The target was a HigA2-like helix-turn-helix domain-containing protein from a hydrothermal vent metagenome.

Target sequence: MSESYNNVWDALEDDPSKRGNLKIRSELLVSISEEIKNTGETQSHIAEVLGIKQPRVSALVKGKISMFSVDYLLDVAYKLGLHVSMQINDEQAANG

Starting antibody Fv, with VH and VL each numbered sequentially: VH: EVQLQQPGPVLVKPGASVRMSCKASGYELDFLADNWVKQSHGKSLEWIGIITAYKGLTKYNQKFKGKATLTVDTSSSTAYMELNSLTSEDSAVYYCTRTSPNYSALYYRNYWGQGTSVTVSS VL: DVVLTQTPLSLPVNIGDQASISCKSTKSLLNSEGDTLLDWYLQKPGQSPQLLIYLASNRASGVPDRFSGSGSGTDFTLKISRVEAEDLGVYYCFQLGYGFTFGSGTKLEIK

Structure prediction before any mutation:
């Protein structure tokens, strides 16, 4: 079976469900980290905005992917003013 | 703003090993994928392999299996490549580059080090 | 394995000319999500490579709009609408869908 990778996780992680979850979590963390960086605010201020402790903001900024669920990251994204939409496609639909 | 720091030129003897580092200065996401690239003088670029800090997952170009070993130290955000059993054919500039593991168009990050020149003397 | 073939290998130009560089892949680089997994890099003399174009057509941050990428499937083109002296160097295409492979390079140089 010849296949192209959809992301680096496909090349590195053998478990298909873990690949999908990592793709989503890493995408959210990149966007969250970029948004925090673009504010120019201190981590203490971001902690107040998010209603969490400063060490947890540090973990978000560093992209500690193993510490965060998709649910948690969606909540953070919303609180930062990011708009998240979801597209779910059935791969079999592409064939008919 | 993010800079990947690699050591300066190294001179090594045939048969020896060399280990080189790649450390980010400034803000960096721990899950970025670290790639290593070889460029022999006057030649094209060759991909060696990739590693992520997430569980140290690796993939190697078949040409470099057994020659290169990639590791990562998550506490210092430093990636390493070790080349063993050096010959004159290993003389090259070795770059590290870090990229987003997602191929999303929204935030595509790509950083390169300045390269480490390795010279294997006879 | 995927092979990327660039043409021409050397492209002499005058400043202000339009330049066009081709990259052809032995396998389609379109993935199942509709993304085309081909990047373009520029390596200026004495420097490390720098990303110009990712996913076939997206300009990287800070890249002037005189650079554009196009193509899909197996045939790709990088265009420079008006060459400047800072554009000189070696251009590489790079695929990331089947492992990772660089093209052979195209040297953009002054006539």
């Amino acid at each position: 079976m010849s296949e192209s990778y959809n992301n680096v996780w496909d090349a590195l992680e053998d478990d298909p469900s873990k690949r999908g979850n990592l793709k989503i979590r890493s995408e959210l963390l990149v966007s969250i980290s970029e948004e925090i960086k673009n504010t120019g605010e201190t981590q203490s201020h971001i902690a107040e905005v998010l209603g969490i402790k400063q060490p947890r903001v540090s973990a978000l900024v560093k992209g500690k992917i193993s510490m965060f669920s998709v649910d948690y990251l969606l909540d953070v994204a919303y609180k930062l003013g990011l708009h998240v939409s979801m597209q779910i496609n059935d791969e079999q639909a592409a064939n008919g | 703003e993010v800079q990947l720091q690699q050591p300066g030129p190294v001179l090594v003897k045939p048969g020896a090993s060399v280990r080189m580092s790649c450390k980010a200065s400034g803000y960096e996401l721990d899950f970025l994928a670290d790639n290593w690239v070889k460029q022999s003088h006057g030649k094209s670029l060759e991909w060696i392999g990739i590693i992520t800090a997430y569980k140290g997952l690796t993939k190697y170009n078949q040409k470099f299996k057994g020659k290169a070993t990639l590791t990562v130290d998550t506490s210092s955000s430093t990636a390493y490549m070790e080349l063993n059993s050096l010959t004159s054919e290993d003389s090259a500039v070795y770059y590290c580059t870090r990229t987003s593991p997602n191929y999303s168009a929204l935030y595509y990050r790509n950083y390169w080090g300045q390269g480490t020149s390795v010279t294997v003397s006879s | 394995d995927v092979v990327l073939t660039q043409t021409p290998l050397s492209l002499p130009v005058n400043i202000g000319d339009q330049a066009s560089i081709s990259c052809k892949s032995t396998k389609s680089l379109l993935n199942s999500e509709g993304d085309t997994l081909l990047d373009w890099y520029l390596q200026k003399p004495g420097q490390s490579p720098q990303l110009l174009i990712y996913l076939a057509s997206n300009r990287a941050s800070g890249v002037p709009d005189r650079f554009s990428g196009s193509g899909s499937g197996t045939d790709f083109t990088l265009k420079i609408s008006r060459v400047e002296a800072e554009d000189l160097g070696v251009y590489y295409c790079f695929q990331l869908g089947y492992g990772f492979t660089f093209g052979s390079g195209t040297k953009l140089e002054i006539k």

All structures and binding effects described here were predicted by computation, and none was measured in a laboratory.

## VH Tyr54Arg and Arg109Leu

In CDR-H2, VH Tyr54 packed against target Trp9, Leu22 and Ile65, while Arg109 in CDR-H3 had no consistent contact. Predicted binding was much weaker than for the starting design, the initial reference. The variant could not be placed reliably, perhaps because a charged arginine suited that hydrophobic patch poorly.

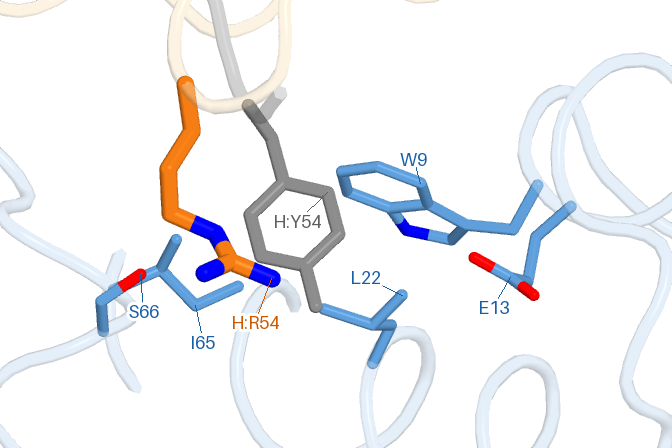
VH Tyr54Arg overlaid on the earlier pose near target Trp9, Leu22 and Ile65, with the old side chain gray, the new one orange and target residues blue. In every panel, a dashed line is a polar contact in that particular model; some don't hold up in repeat predictions, and the text doesn't count them.

## VH Tyr107Leu

VH Tyr107 in CDR-H3 rested on target helix residues Val30 and Glu34. The swap left predicted binding about the same, and the reference stayed. Leucine reached the same residues, suggesting that the ring and hydroxyl were dispensable.

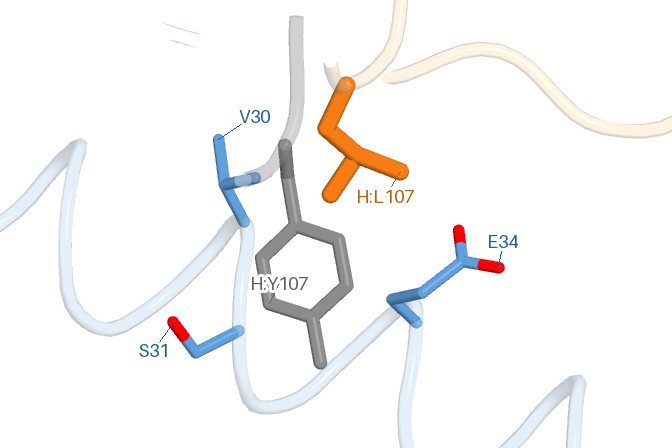
VH Tyr107Leu beside target Val30, Ser31 and Glu34.

## VH Tyr54Lys and Tyr107Asn

This variant replaced both the tyrosine on target Trp9, Leu22 and Ile65 and the one on Val30 and Glu34. The pair was expected to hurt badly. No dependable pose emerged; polar side chains probably covered these largely nonpolar surfaces poorly.

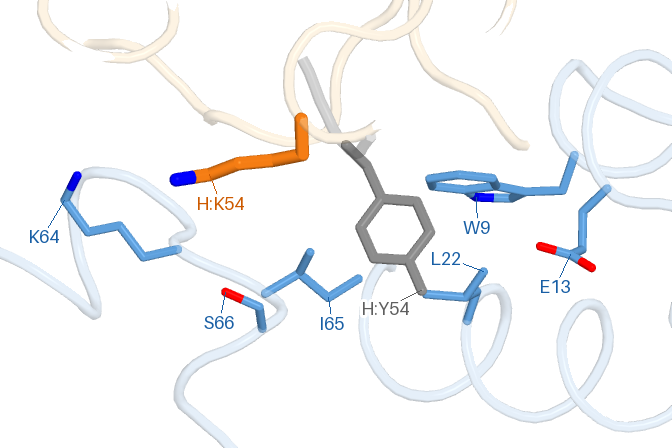
VH Tyr54Lys near target Trp9, Leu22 and Ile65.

## VH Lys55Gly and Tyr103Pro

VH Lys55 sat near the like-charged target Lys18, and Tyr103 lay along the target's N-terminal stretch from Tyr5 to Val8. Predicted binding became far weaker, with the pose uncertain. Losing the ring and constraining CDR-H3 with proline may have outweighed any relief of repulsion.

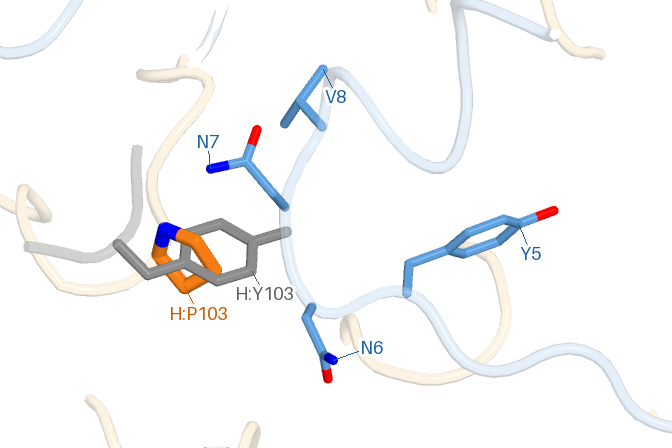
VH Tyr103Pro with target Tyr5 through Val8.

## VH Thr58Trp and Asn102Tyr, VL Tyr98Thr

VH Thr58 grazed target Leu12, VH Asn102 hydrogen-bonded to Glu27, and VL Tyr98 packed on Glu3 and Ser4. Together the swaps were expected to hurt. Without a trustworthy pose, neither the added VH bulk nor the lost VL ring could be singled out.

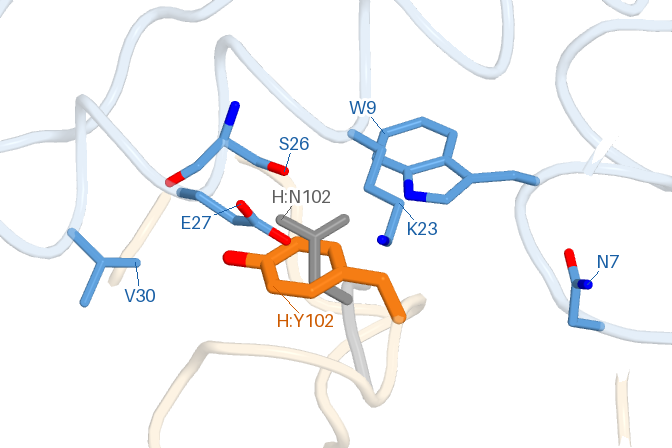
VH Asn102Tyr near target Ser26, Glu27 and Val30.

## VH Ile50Gly and Tyr54Phe, VL Ser32Gly

VH Ile50 touched target Val8, VH Tyr54 covered the Trp9 patch, and VL Ser32 hydrogen-bonded to Asn6. This variant had weaker predicted binding and no well-defined pose. Both glycines removed contacting side chains, so the result said little about phenylalanine itself.

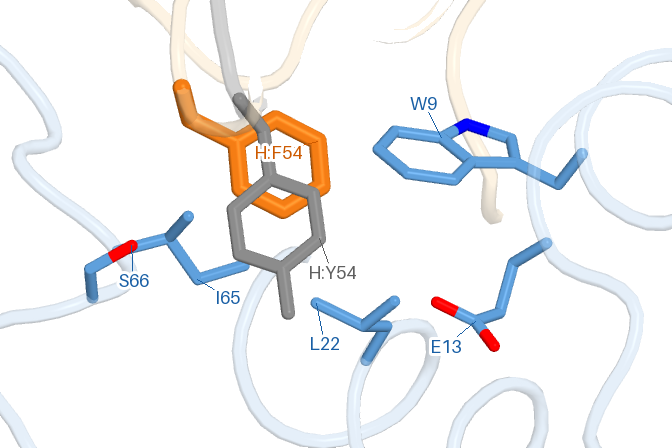
VH Tyr54Phe near target Trp9, Leu22 and Ile65.

## VH Tyr54Ser

Here only the VH residue contacting target Trp9, Leu22 and Ile65 changed. Predicted binding was much weaker, and the complex could not be modelled with confidence. This isolated swap implied that the patch needed a large side chain to cover it.

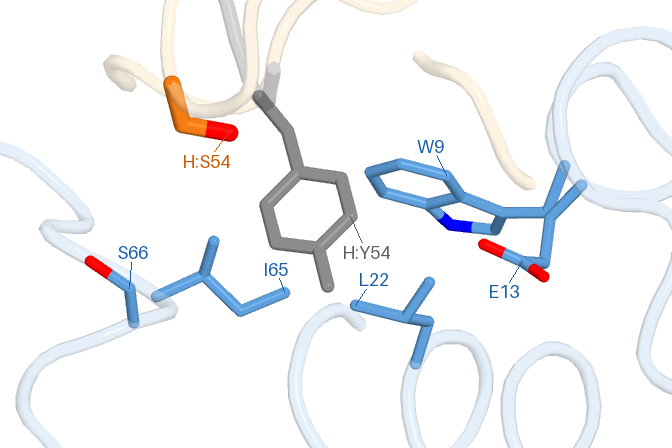
VH Tyr54Ser near target Trp9, Leu22 and Ile65.

## VH Leu29Ser and Leu106Asp

VH Leu29 in CDR-H1 brushed target Ser33 and Val61 through Gly63; Leu106 in CDR-H3 made no lasting contact. Predicted binding was stronger, and the variant became the reference. Ser29 skimmed Lys62 and Gly63, while Asp106 stayed off the target. VL Asn31 gained a hydrogen bond to the target Tyr5 backbone, and VH Asn102 lost its bond to Glu27. These contacts did not clearly explain the gain.

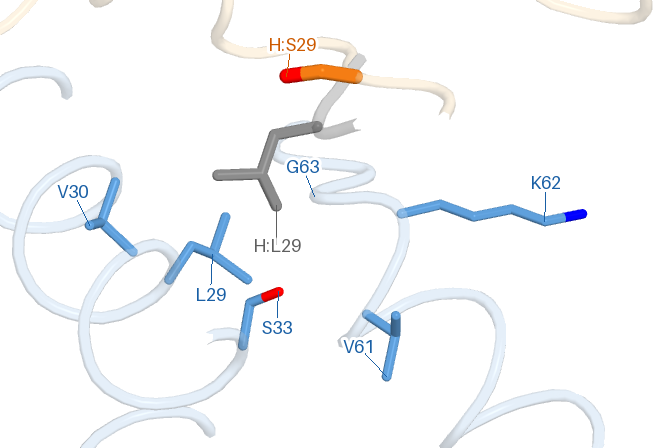
VH Leu29Ser near target Ser33, Val61, Lys62 and Gly63.

## VH Ser100Thr, VL Tyr98Glu

VH Ser100 lightly touched target Val8. VL Tyr98 in CDR-L3 lay against Glu3 and Ser4, hydrogen-bonding to the latter's backbone. The swaps were expected to hurt. Thr100 kept the light touch, but Glu98 only grazed Glu3 and Tyr5. Lost packing and a negative charge near target Glu3 were plausible causes.

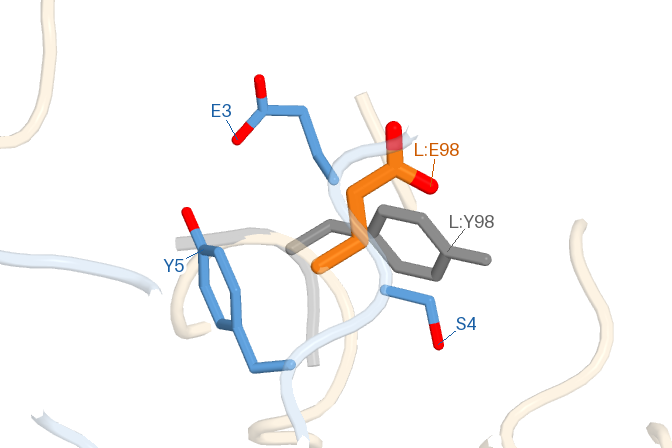
VL Tyr98Glu with target Glu3, Ser4 and Tyr5.

## VL Gly97Pro

VL Gly97 shared a backbone-to-backbone hydrogen bond with target Tyr5. With proline, predicted binding was weaker. That bond survived, but VL Asn31 lost its own to the Tyr5 backbone, hinting that the rigid ring disturbed the local fit.

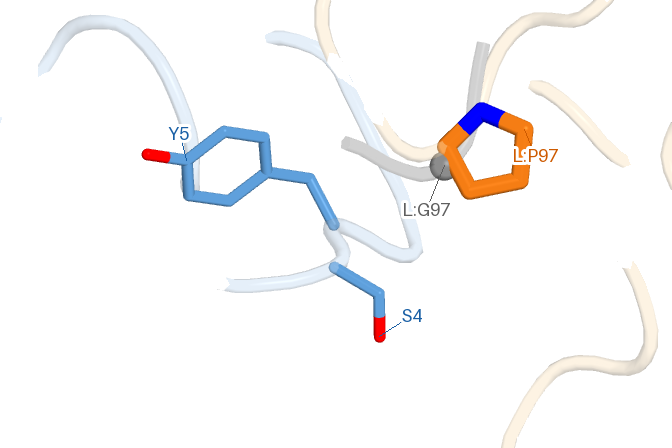
VL Gly97Pro beside target Ser4 and Tyr5.

## VH Leu57His

VH Leu57 in CDR-H2 leaned on target Leu12 and Glu13. The swap was expected to hurt. Histidine still packed on Leu12 and hydrogen-bonded to its backbone, but left Glu13, and VL Asn31 again lost its Tyr5 bond. Nonpolar packing seemed more useful here than a polar link.

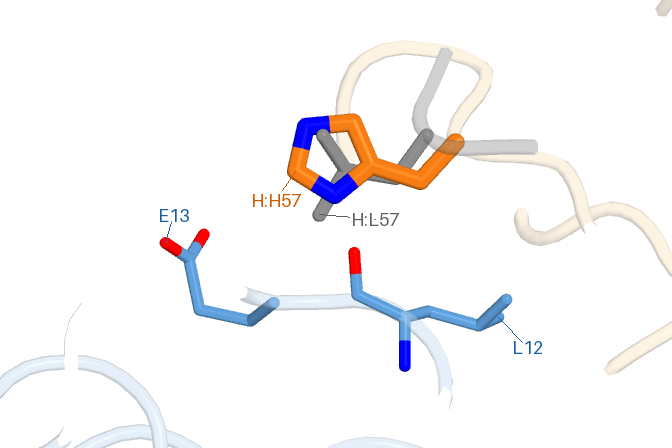
VH Leu57His beside target Leu12 and Glu13.

## VH Tyr103Val, VL Leu30Ile

VH Tyr103 spanned target Tyr5 through Val8, and the VL Leu30 backbone hydrogen-bonded to Ser4. Predicted binding came out weaker. Val103 only brushed Asn6 and Asn7, Ile30 grazed Ser4, and VL Glu33 lost a salt bridge to target Lys23. Valine was probably too small to cover the stretch, though both swaps could have contributed.

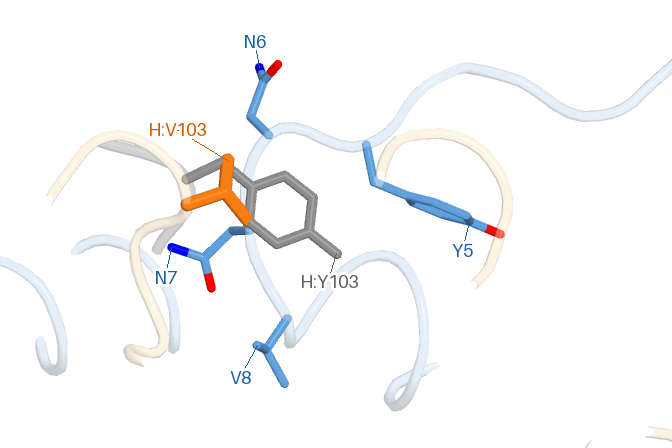
VH Tyr103Val with target Tyr5 through Val8.

## VH Glu28Thr, VL Gly97Ala

VH Glu28 formed a salt bridge with target Lys62, and VL Gly97 bonded to the Tyr5 backbone. Predicted binding was essentially unchanged, so neither swap was kept. Thr28 merely skimmed Val61, while Ala97 preserved the backbone bond. The salt bridge appeared expendable, and a methyl group apparently fitted where proline had not.

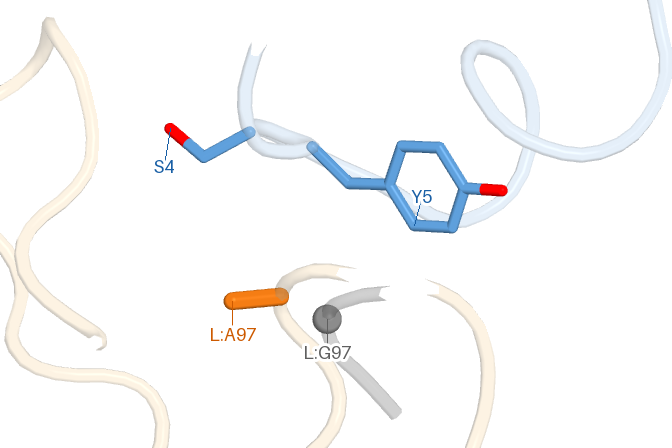
VL Gly97Ala beside target Ser4 and Tyr5.

## VL Ser32Lys, Leu37Ile and Gly99Lys

VL Ser32 hydrogen-bonded to target Asn6, Leu37 brushed Ser4 and Tyr5, and Gly99 grazed Tyr5. The combination was expected to hurt. Ile37 still touched Tyr5 lightly, but neither lysine found a stable partner, and VL Asn31 lost its Tyr5 bond. Long, charged side chains may have disrupted this close hydrogen-bonding arrangement.

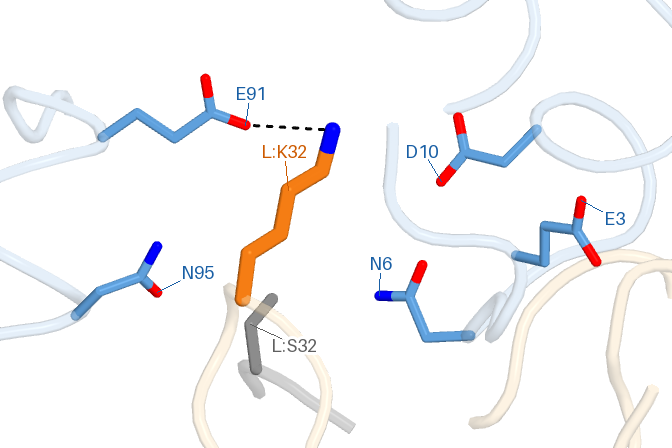
VL Ser32Lys with target Glu3, Asn6 and Asp10.

## VH Pro101Val

VH Pro101 in CDR-H3 packed on target Val8 and Trp9 and shared a backbone hydrogen bond with Val8. Predicted binding was stronger, making this variant the reference. Valine kept those contacts. Elsewhere in VH, Phe31 reached target Ser33, Tyr54 reached Ser66, Asn102 bonded to the Ser26 backbone, and Lys55 no longer sat near Lys18. Removing proline's constraint may have let the loops settle better.

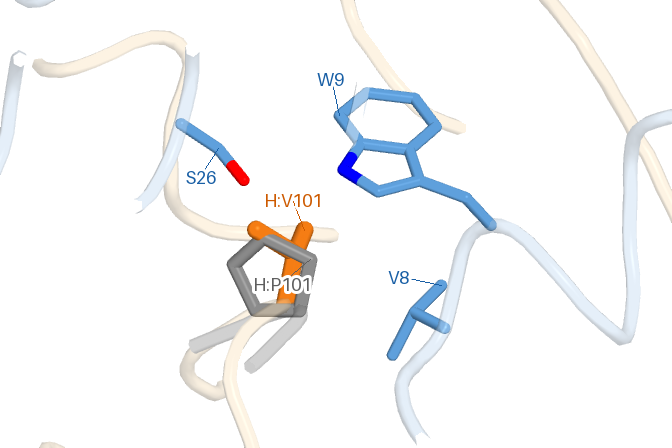
VH Pro101Val with target Val8, Trp9 and Ser26.

## VH Phe31Leu, Asn102Leu and Tyr103Phe

VH Phe31 contacted target Leu29, Val30, Ser33 and Gly63. Asn102 hydrogen-bonded to Ser26 and packed on it and Glu27, while Tyr103 covered Tyr5 through Val8. The swaps were expected to help, and all entered the reference. Leu31 exchanged Ser33 for Ser26 and Ile65, Leu102 gave up the hydrogen bonds but extended its packing to Val30, and Phe103 kept the tyrosine's contacts. Better nonpolar coverage of the helix was a likely reason, although no swap was tested alone.

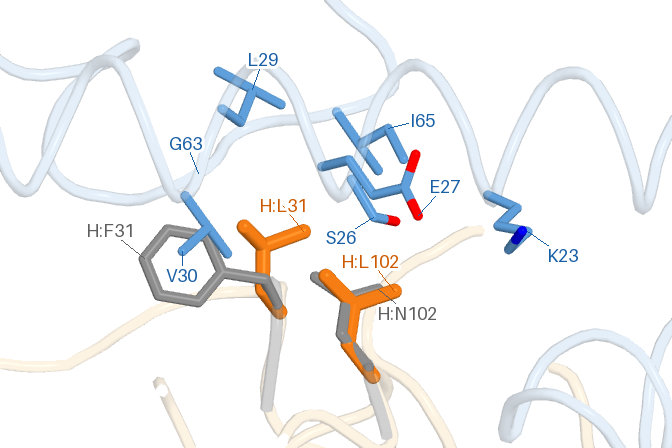
VH Phe31Leu and Asn102Leu with target Ser26, Glu27, Leu29, Val30 and Ile65.

## VL Leu30Ile and Tyr98Arg

The VL Leu30 backbone bonded to target Ser4, and Tyr98 rested on Glu3 and Ser4. Predicted binding hardly changed, and the reference stood. Ile30 only grazed Ser4, whereas Arg98 packed on it and hydrogen-bonded to the Ser2 backbone. Arginine seemed a better match than glutamate for this acidic end of the target.

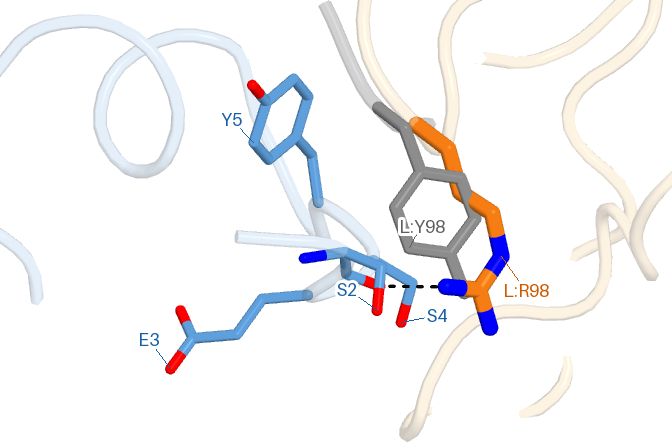
VL Tyr98Arg with target Ser2 through Tyr5.

## VH Glu28Thr

In this reference, VH Glu28 made only glancing contact with target Lys62. The swap was expected neither to help nor to hurt and was not kept. Thr28 skimmed Val61 and Lys62, consistent with a tolerant position at the rim.

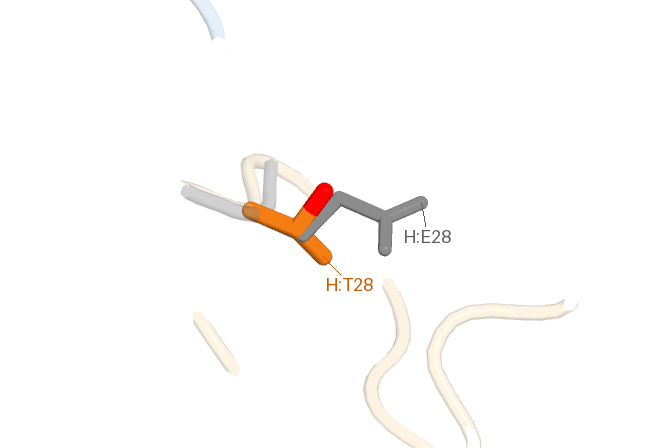
VH Glu28Thr, with no target residue close enough to be drawn.

## What the predictions favored

The best design carried VH Leu29Ser, Phe31Leu, Pro101Val, Asn102Leu, Tyr103Phe and Leu106Asp, with VL unchanged. Its interface was modelled confidently, and its predicted binding was much stronger than the starting design's.

Final sequence: VH: EVQLQQPGPVLVKPGASVRMSCKASGYESDLLADNWVKQSHGKSLEWIGIITAYKGLTKYNQKFKGKATLTVDTSSSTAYMELNSLTSEDSAVYYCTRTSVLFSADYYRNYWGQGTSVTVSS VL: DVVLTQTPLSLPVNIGDQASISCKSTKSLLNSEGDTLLDWYLQKPGQSPQLLIYLASNRASGVPDRFSGSGSGTDFTLKISRVEAEDLGVYYCFQLGYGFTFGSGTKLEIK

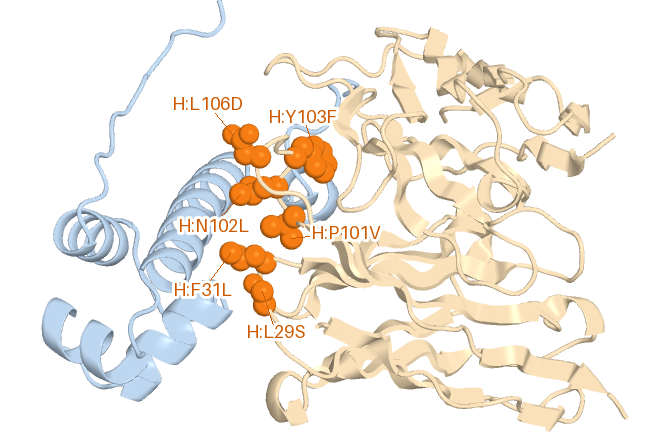
The final complex, with the target pale blue, the binder pale orange and side chains that differ from the start as orange spheres.

The predictions favored hydrophobic coverage of the target's helices: tyrosine at VH 54 on Trp9, Leu22 and Ile65, valine at VH 101 on Val8 and Trp9, and leucine at VH 57 on Leu12. Leucines at VH 31 and 102 suited the surface around Ser26 and Val30, while VH 107 accepted tyrosine or leucine.

Along the target's N-terminal stretch, they favored an aromatic ring at VH 103, glycine or alanine at VL 97, and hydrogen bonds from VL Asn31 and Ser32 to Tyr5 and Asn6. Salt bridges joined VH Asp30 to target Lys64, VH Arg109 to Glu34 and VL Glu33 to Lys23, though their individual worth was untested.

The clearest things to avoid were serine at VH 54, histidine at VH 57 and proline at VL 97. Evidence from combined swaps also argued against positive charge at VH 54, small residues at VH 103, glutamate at VL 98 and lysines at VL 32 and 99.